The target is a TIGR02452 family protein from Eubacteriales.

Target sequence: MGRDTNVEIFRDTVDLVKTNPALRAEVAASTKKQEIILETDKVEVPSLSKYTENVRVIVSKKRSFEAAGAYRGKKVAVLNFASATNPGGGVTRGASAQEECLCRCSGLYSSLNVPETWDLFYTPHRKSKNPIHNDDIIYTPSVTVFKTDTVNPALMQEKDWYKVDIITCAAPNLREKPGSLQNV

Starting binder sequence: MSALRNWTLPKDPDDLPSSDDSGAPPSAVLVPDGDRLHVVVTAPDLSDDQREALVERNLDVYERVVGRFD

Every structure here, and every gain, loss or tie in binding, is a computational estimate rather than a measurement.

Carrying P32->R + D35->N + V66->Q, the binder is predicted to be stronger than the starting design. On the binder's first strand, R32 gains a backbone hydrogen bond to target K75, which proline, lacking an amide hydrogen, could not donate. In the adjoining loop, N35 keeps the backbone bonds to target T52 and E53 while removing a negative charge beside E53. Both plausibly help, although R32 lies near the like charge of target K50, and Q66 in the helix gives up valine's packing against target P46, L48 and Y51. The three edits go forward together as the parent, the design on which further edits are made.

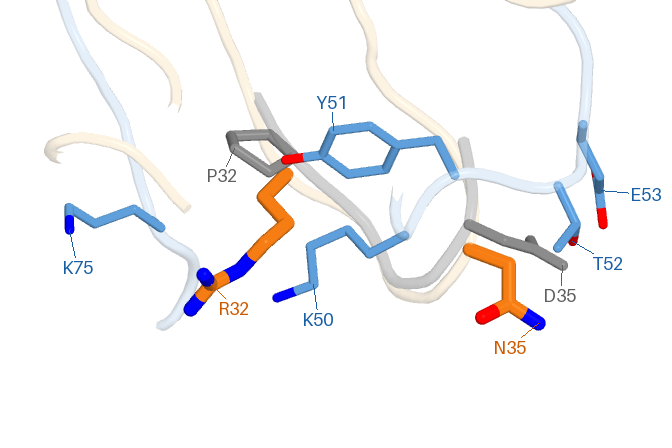
D35->N and P32->R near target K50, Y51, T52, E53 and K75, with old side chains gray, new ones orange and target residues blue. Dashes in these pictures mark polar contacts in a single prediction; the text counts only contacts that most of the models share.

With A3->E + V39->I + R68->P, the binder's predicted hold on the target loosens. Near the end of the helix, R68 forms a salt bridge with target E35 and lies against I37 and Y139; proline keeps only Y139 and may distort the helix. E3 loses alanine's backbone bond to target V55. I39, on the second strand, preserves its backbone pairing and adds contact with target V55, so the other two edits are likelier causes. The parent stays.

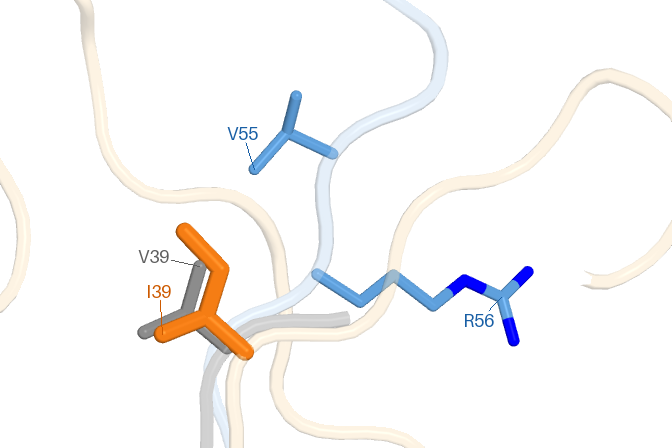
V39->I beside target V55 and R56.

In the model, P17->D + D21->T + N35->G appears to be neutral. Loop position 17 has no lasting contact either way. T21 trades a salt bridge with target R63 for contact with K61, and G35 keeps the backbone bond to target T52 but not to E53. These loop contacts seem dispensable or offset here, and the parent is retained.

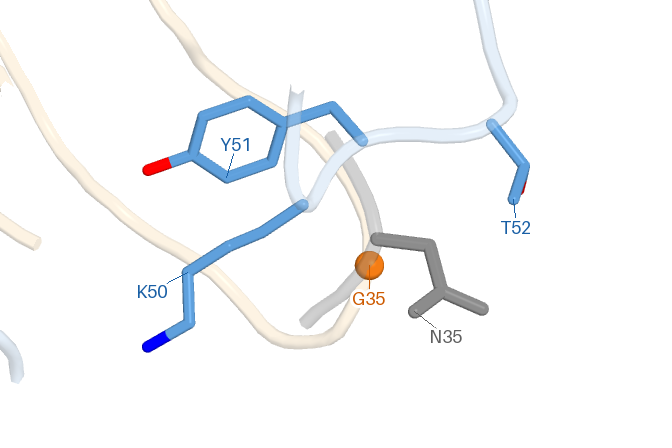
N35->G near target K50, Y51 and T52.

Carrying S2->A + D20->L + V55->I, the binder is expected to bind no differently from the parent. Neither A2 nor L20 settles against the target, and the residues they replace hardly engage it either. In the binder's helix, I55 meets target V57 just as valine does, so the extra carbon finds no new partner. None of these edits is kept.

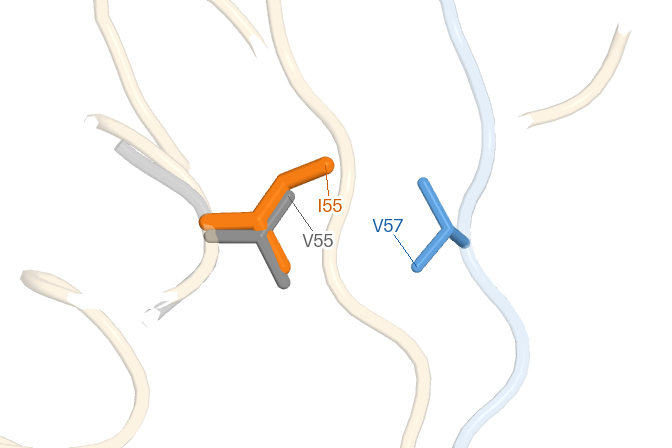
V55->I beside target V57.

With D15->F + R36->G + V41->I, the computed hold is essentially unchanged. G36 gives up arginine's salt bridge with target E53 and its hydrogen bond to the N54 backbone, while F15 gains contact with target K61, perhaps in compensation. I41 retains the bonds to target I58 and S60, which run through the main chain and need no particular side chain. The parent carries on.

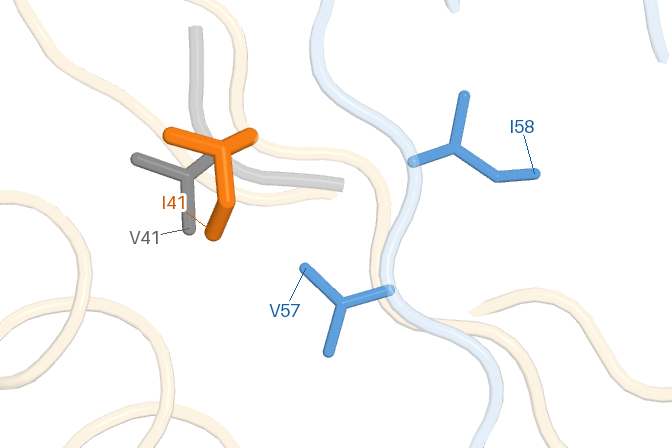
V41->I near target V57 and I58.

By prediction, A3->L + V40->N + R68->K appears to leave binding about where it is. L3 keeps its backbone bond to target V55 and spreads over T52, E53 and N54. N40 exchanges nonpolar contact with target Y71 for hydrogen bonds to Y71 and S60. K68 reproduces arginine's contacts, including the salt bridge with target E35, suggesting that either long, positive side chain can serve. The edits are set aside.

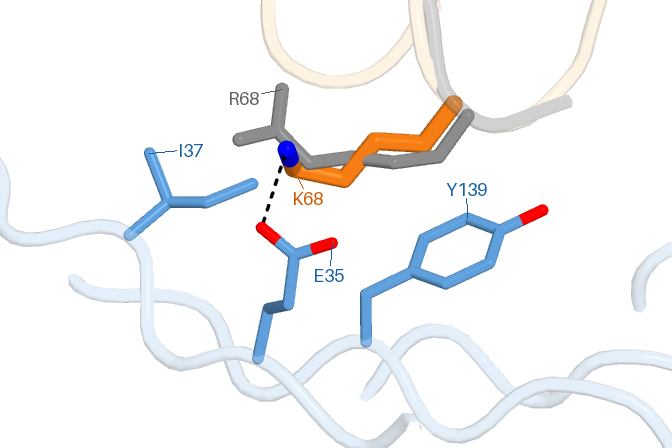
R68->K among target E35, I37 and Y139.

Carrying N58->Y + Q66->M + D70->P, the binder is predicted to be much weaker than the parent. The terminal D70 rests against target K50 and Y51 and hydrogen bonds to Y51, all of which proline loses. M66 only grazes the target. Y58 keeps contact with target L79 and adds a hydrogen bond to the A77 backbone, but its ring may be awkward to accommodate. The binder also loses backbone bonds to target V59 and E53, hinting at wider strain. The set is discarded.

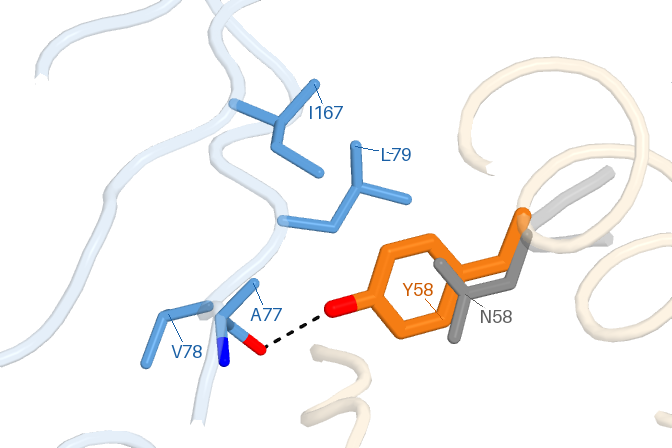
N58->Y near target A77, V78, L79 and I167.

With A28->S + L54->M + R64->I, the modelled hold stays about the same, although the binder shifts its pose. S28 keeps the backbone bond to target L79, and M54 reaches beyond target F81 to P172. I64 lies against target D135 and I137 but cannot make arginine's hydrogen bonds to the L38 and D135 backbone. New packing may balance lost polar contacts, though the shift blurs that reading. The parent remains.

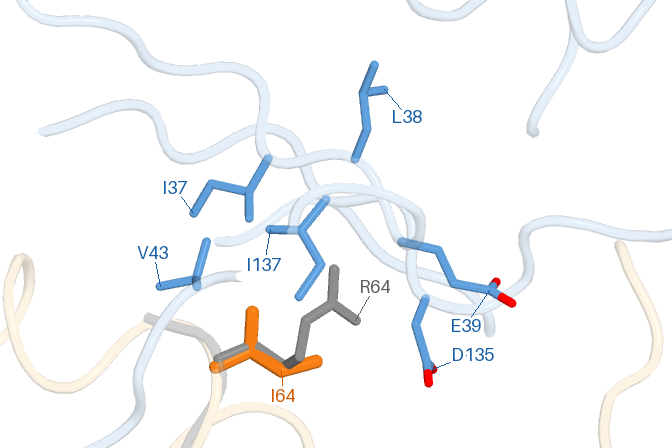
R64->I near target I37, L38, E39, V43, D135 and I137.

In the calculation, A3->P + S18->G + Y62->F appears to boost binding. P3 keeps the backbone bond to target V55 and adds contact with T52 and E53, possibly steadying the binder's tail. F62 retains the ring contact with target Y51 without the hydroxyl. G18 itself hardly meets the target, but nearby, binder D14 gains a hydrogen bond to target S60 and a salt bridge with K62, and binder L16 gains a backbone bond to K62. Glycine's flexibility may let this loop settle, though no edit is tested alone. This design becomes the parent.

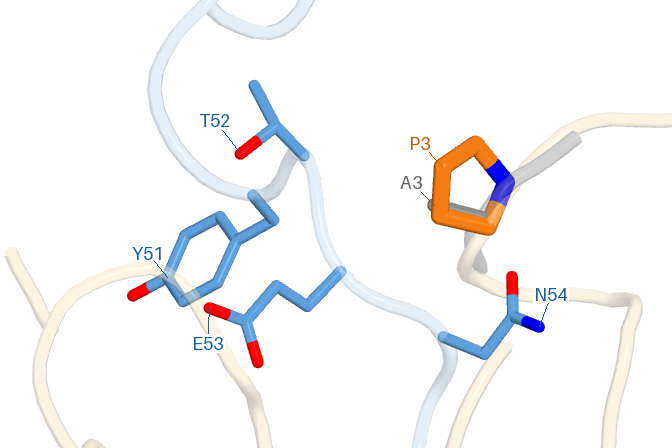
A3->P near target Y51, T52, E53 and N54.

Carrying D21->N + R32->V + L37->I, the binder is expected to be weaker than the new parent. Uncharged N21 loses the salt bridge with target R63 and a backbone bond to K61, and binder D14 lets go of target S60 and K62. I37 keeps its strand pairing but no longer reaches target V55. V32 preserves the backbone bond to target K75, which points suspicion toward the other two edits. The set is dropped.

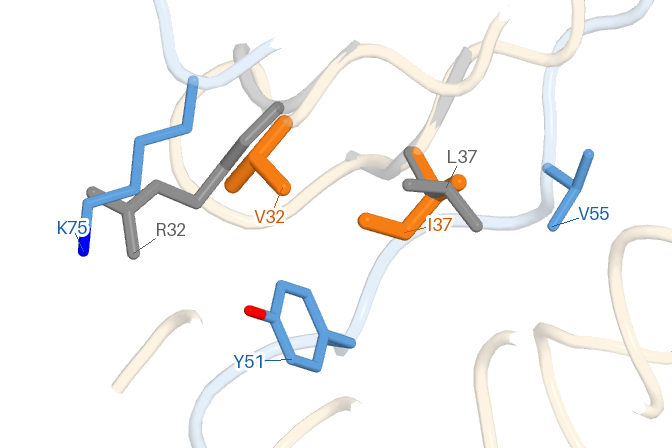
R32->V and L37->I near target Y51, V55 and K75.

With D20->S + L59->K + F69->I, the predicted hold loosens sharply. The ring of F69 covers target K75, V76 and A77, whereas the smaller, branched isoleucine meets only Y139. S20 forfeits a salt bridge with target K62. K59 touches target V55, bringing a charge to a nonpolar side chain, and binder P3 loses its backbone bond there. Any of these could contribute, and the parent stands.

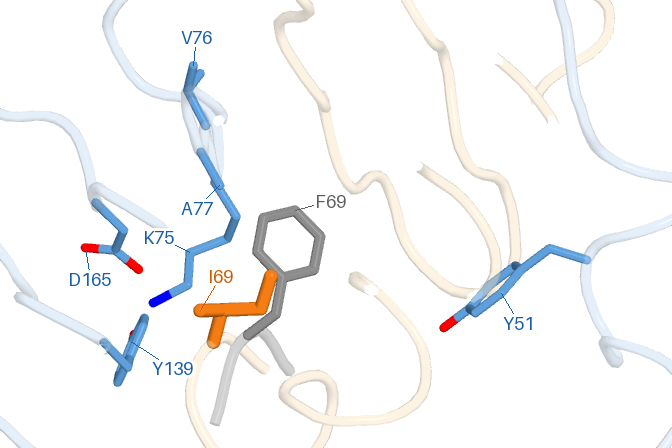
F69->I near target Y51, K75, V76, A77, Y139 and D165.

As modelled, D33->S + N35->S + Q66->K appears to compromise binding. S33 loses the salt bridge with target K74, and K66 pulls away from target Y51, only brushing P46. Binder D14 again loses target S60 and K62. S35 adds hydrogen bonds to target T52 and E53, but these apparently do not make up the deficit. Nothing is carried forward.

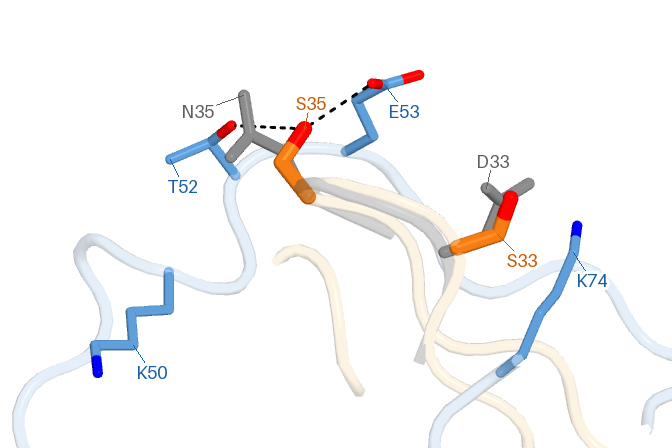
N35->S and D33->S near target K50, T52, E53 and K74.

Carrying G18->N + F62->I + R68->Q, the binder is predicted to be weaker than the parent. I62 loses the aromatic contact with target Y51. Q68 still hydrogen bonds to target E35, but without the charge pairing or the contact with I37. N18 stays as peripheral as glycine, yet binder D14 loses its salt bridge with target K62, consistent with a loop that prefers flexibility here. The parent is kept.

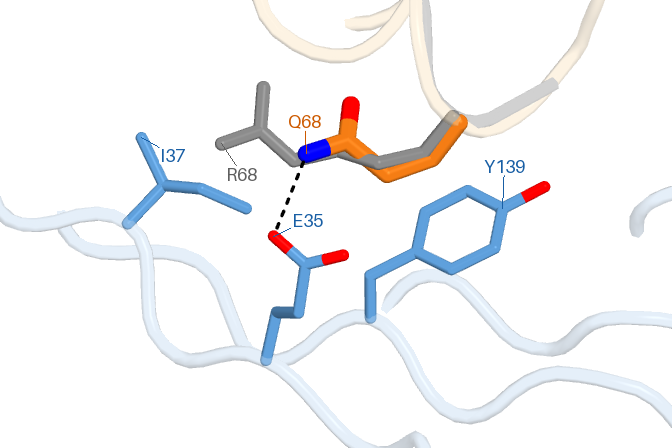
R68->Q among target E35, I37 and Y139.

With P26->D + L30->M + N58->R, the expected hold slackens. The direct contacts do not explain this, since D26 and R58 gain target F81, and M30 gains L79 while keeping its backbone bond to A77. Placing charges against a nonpolar patch may be costly, as may losing proline's rigidity just before the strand. Binder D20 and D21 also lose contacts with target K61. These edits are left behind.

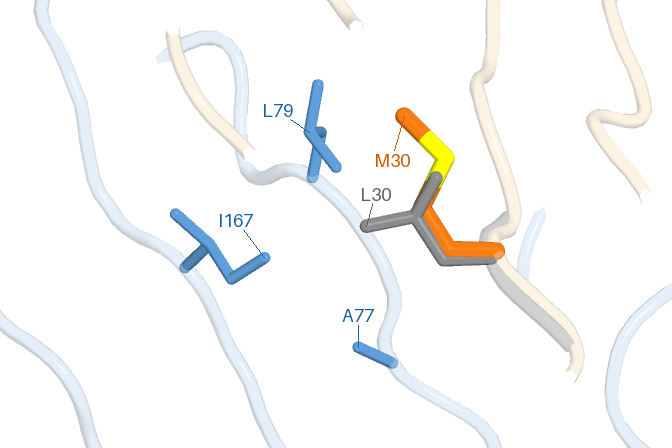
L30->M near target A77, L79 and I167.

According to the model, R32->A + V39->I + A43->L appears to have little effect on binding. A32 keeps both the contact with target Y51 and the backbone bond to K75, suggesting that the arginine side chain is not essential. I39 stays paired with target R56 and I58 while moving its side-chain contact from V55 to V57. L43, like alanine, only skims target S60. The parent is unchanged.

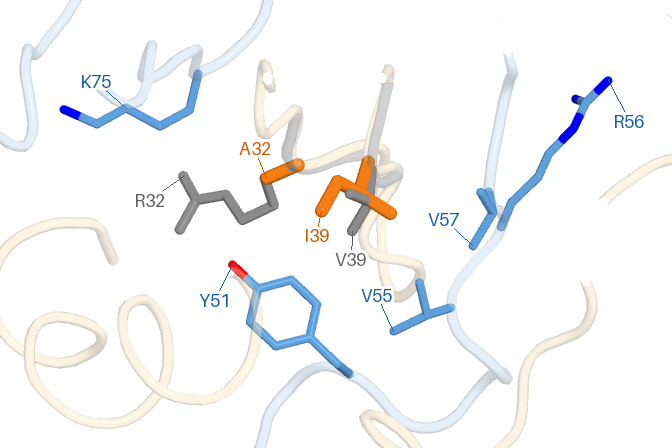
V39->I and R32->A near target Y51, V55, R56, V57 and K75.

Carrying P17->M + A28->I + R36->D, the binder is computed to be weaker than the parent. M17 loses proline's contact with target A70, and I28 adds bulk without finding partners beyond target L79 and F81. D36 swaps a salt bridge with target E53 for one with R56 and loses the bond to N54. Since glycine at 36 was tolerated in an earlier set, the missing arginine may not be the whole explanation. The edits are not adopted.

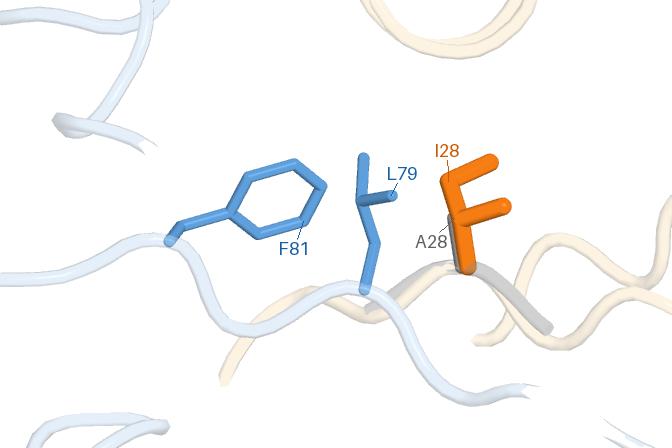
A28->I beside target L79 and F81.

With W7->F + S27->E + L37->Y, the computed hold loosens greatly. The local changes look too modest to account for this: F7 still meets target V55 and V57, E27 still hydrogen bonds to target S64, and Y37 keeps its strand pairing while losing target V55. The larger residues at 27 and 37 may crowd the interface, and binder P3 and D14 lose hydrogen bonds to target V55 and S60. The parent is retained.

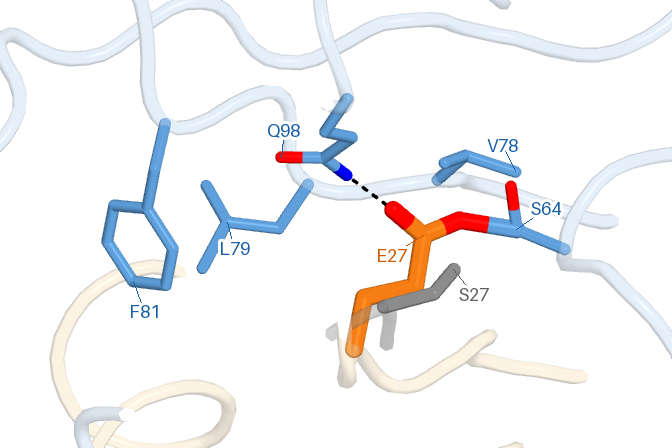
S27->E near target S64, V78, L79, F81 and Q98.

The best design overall carries A3->P + S18->G + P32->R + D35->N + Y62->F + V66->Q. It is predicted to bind far better than the starting design, with a confidently modelled interface.

Final binder sequence: MSPLRNWTLPKDPDDLPGSDDSGAPPSAVLVRDGNRLHVVVTAPDLSDDQREALVERNLDVFERVQGRFD

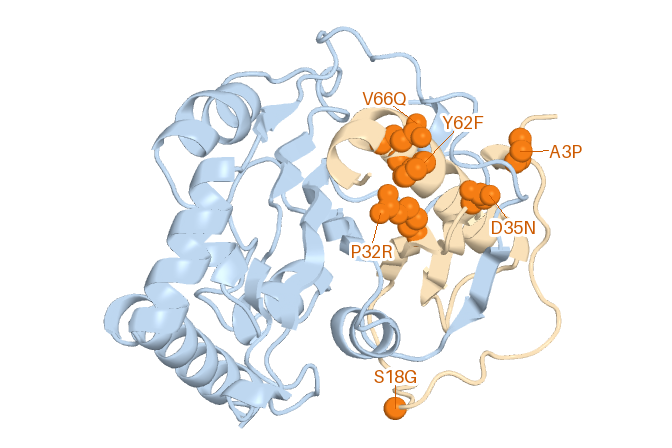
The final complex, with the target pale blue, the binder pale orange and side chains that differ from the start as orange spheres.

For this target, the predictions favor a binder built on backbone pairing. Binder positions 28, 30 and 32 bond to target L79, A77 and K75, while 37, 39 and 41 bond to target R56, I58 and S60. Position 32 seems to need an available backbone amide more than a particular side chain, and 39 and 41 accept valine or isoleucine.

Around that core, the favored binder has aromatic rings at 62, against target Y51, and at 69, over target K75 to A77. It keeps leucine at 37 against target Y51 and V55, a long positive residue at 68 for target E35, and aspartate at 70 for a hydrogen bond to target Y51. Its loops offer acidic residues at 14, 20, 21 and 33 to target K62, R63 and K74, with proline at 3, glycine at 18 and an uncharged residue at 35 beside target E53.

The predictions argue against proline at 68 or 70, isoleucine in place of the rings at 62 and 69, and bulky or charged replacements at 27 and 58. Because every step changes several residues at once, these are inferences about combinations, and added contacts alone do not ensure a predicted gain.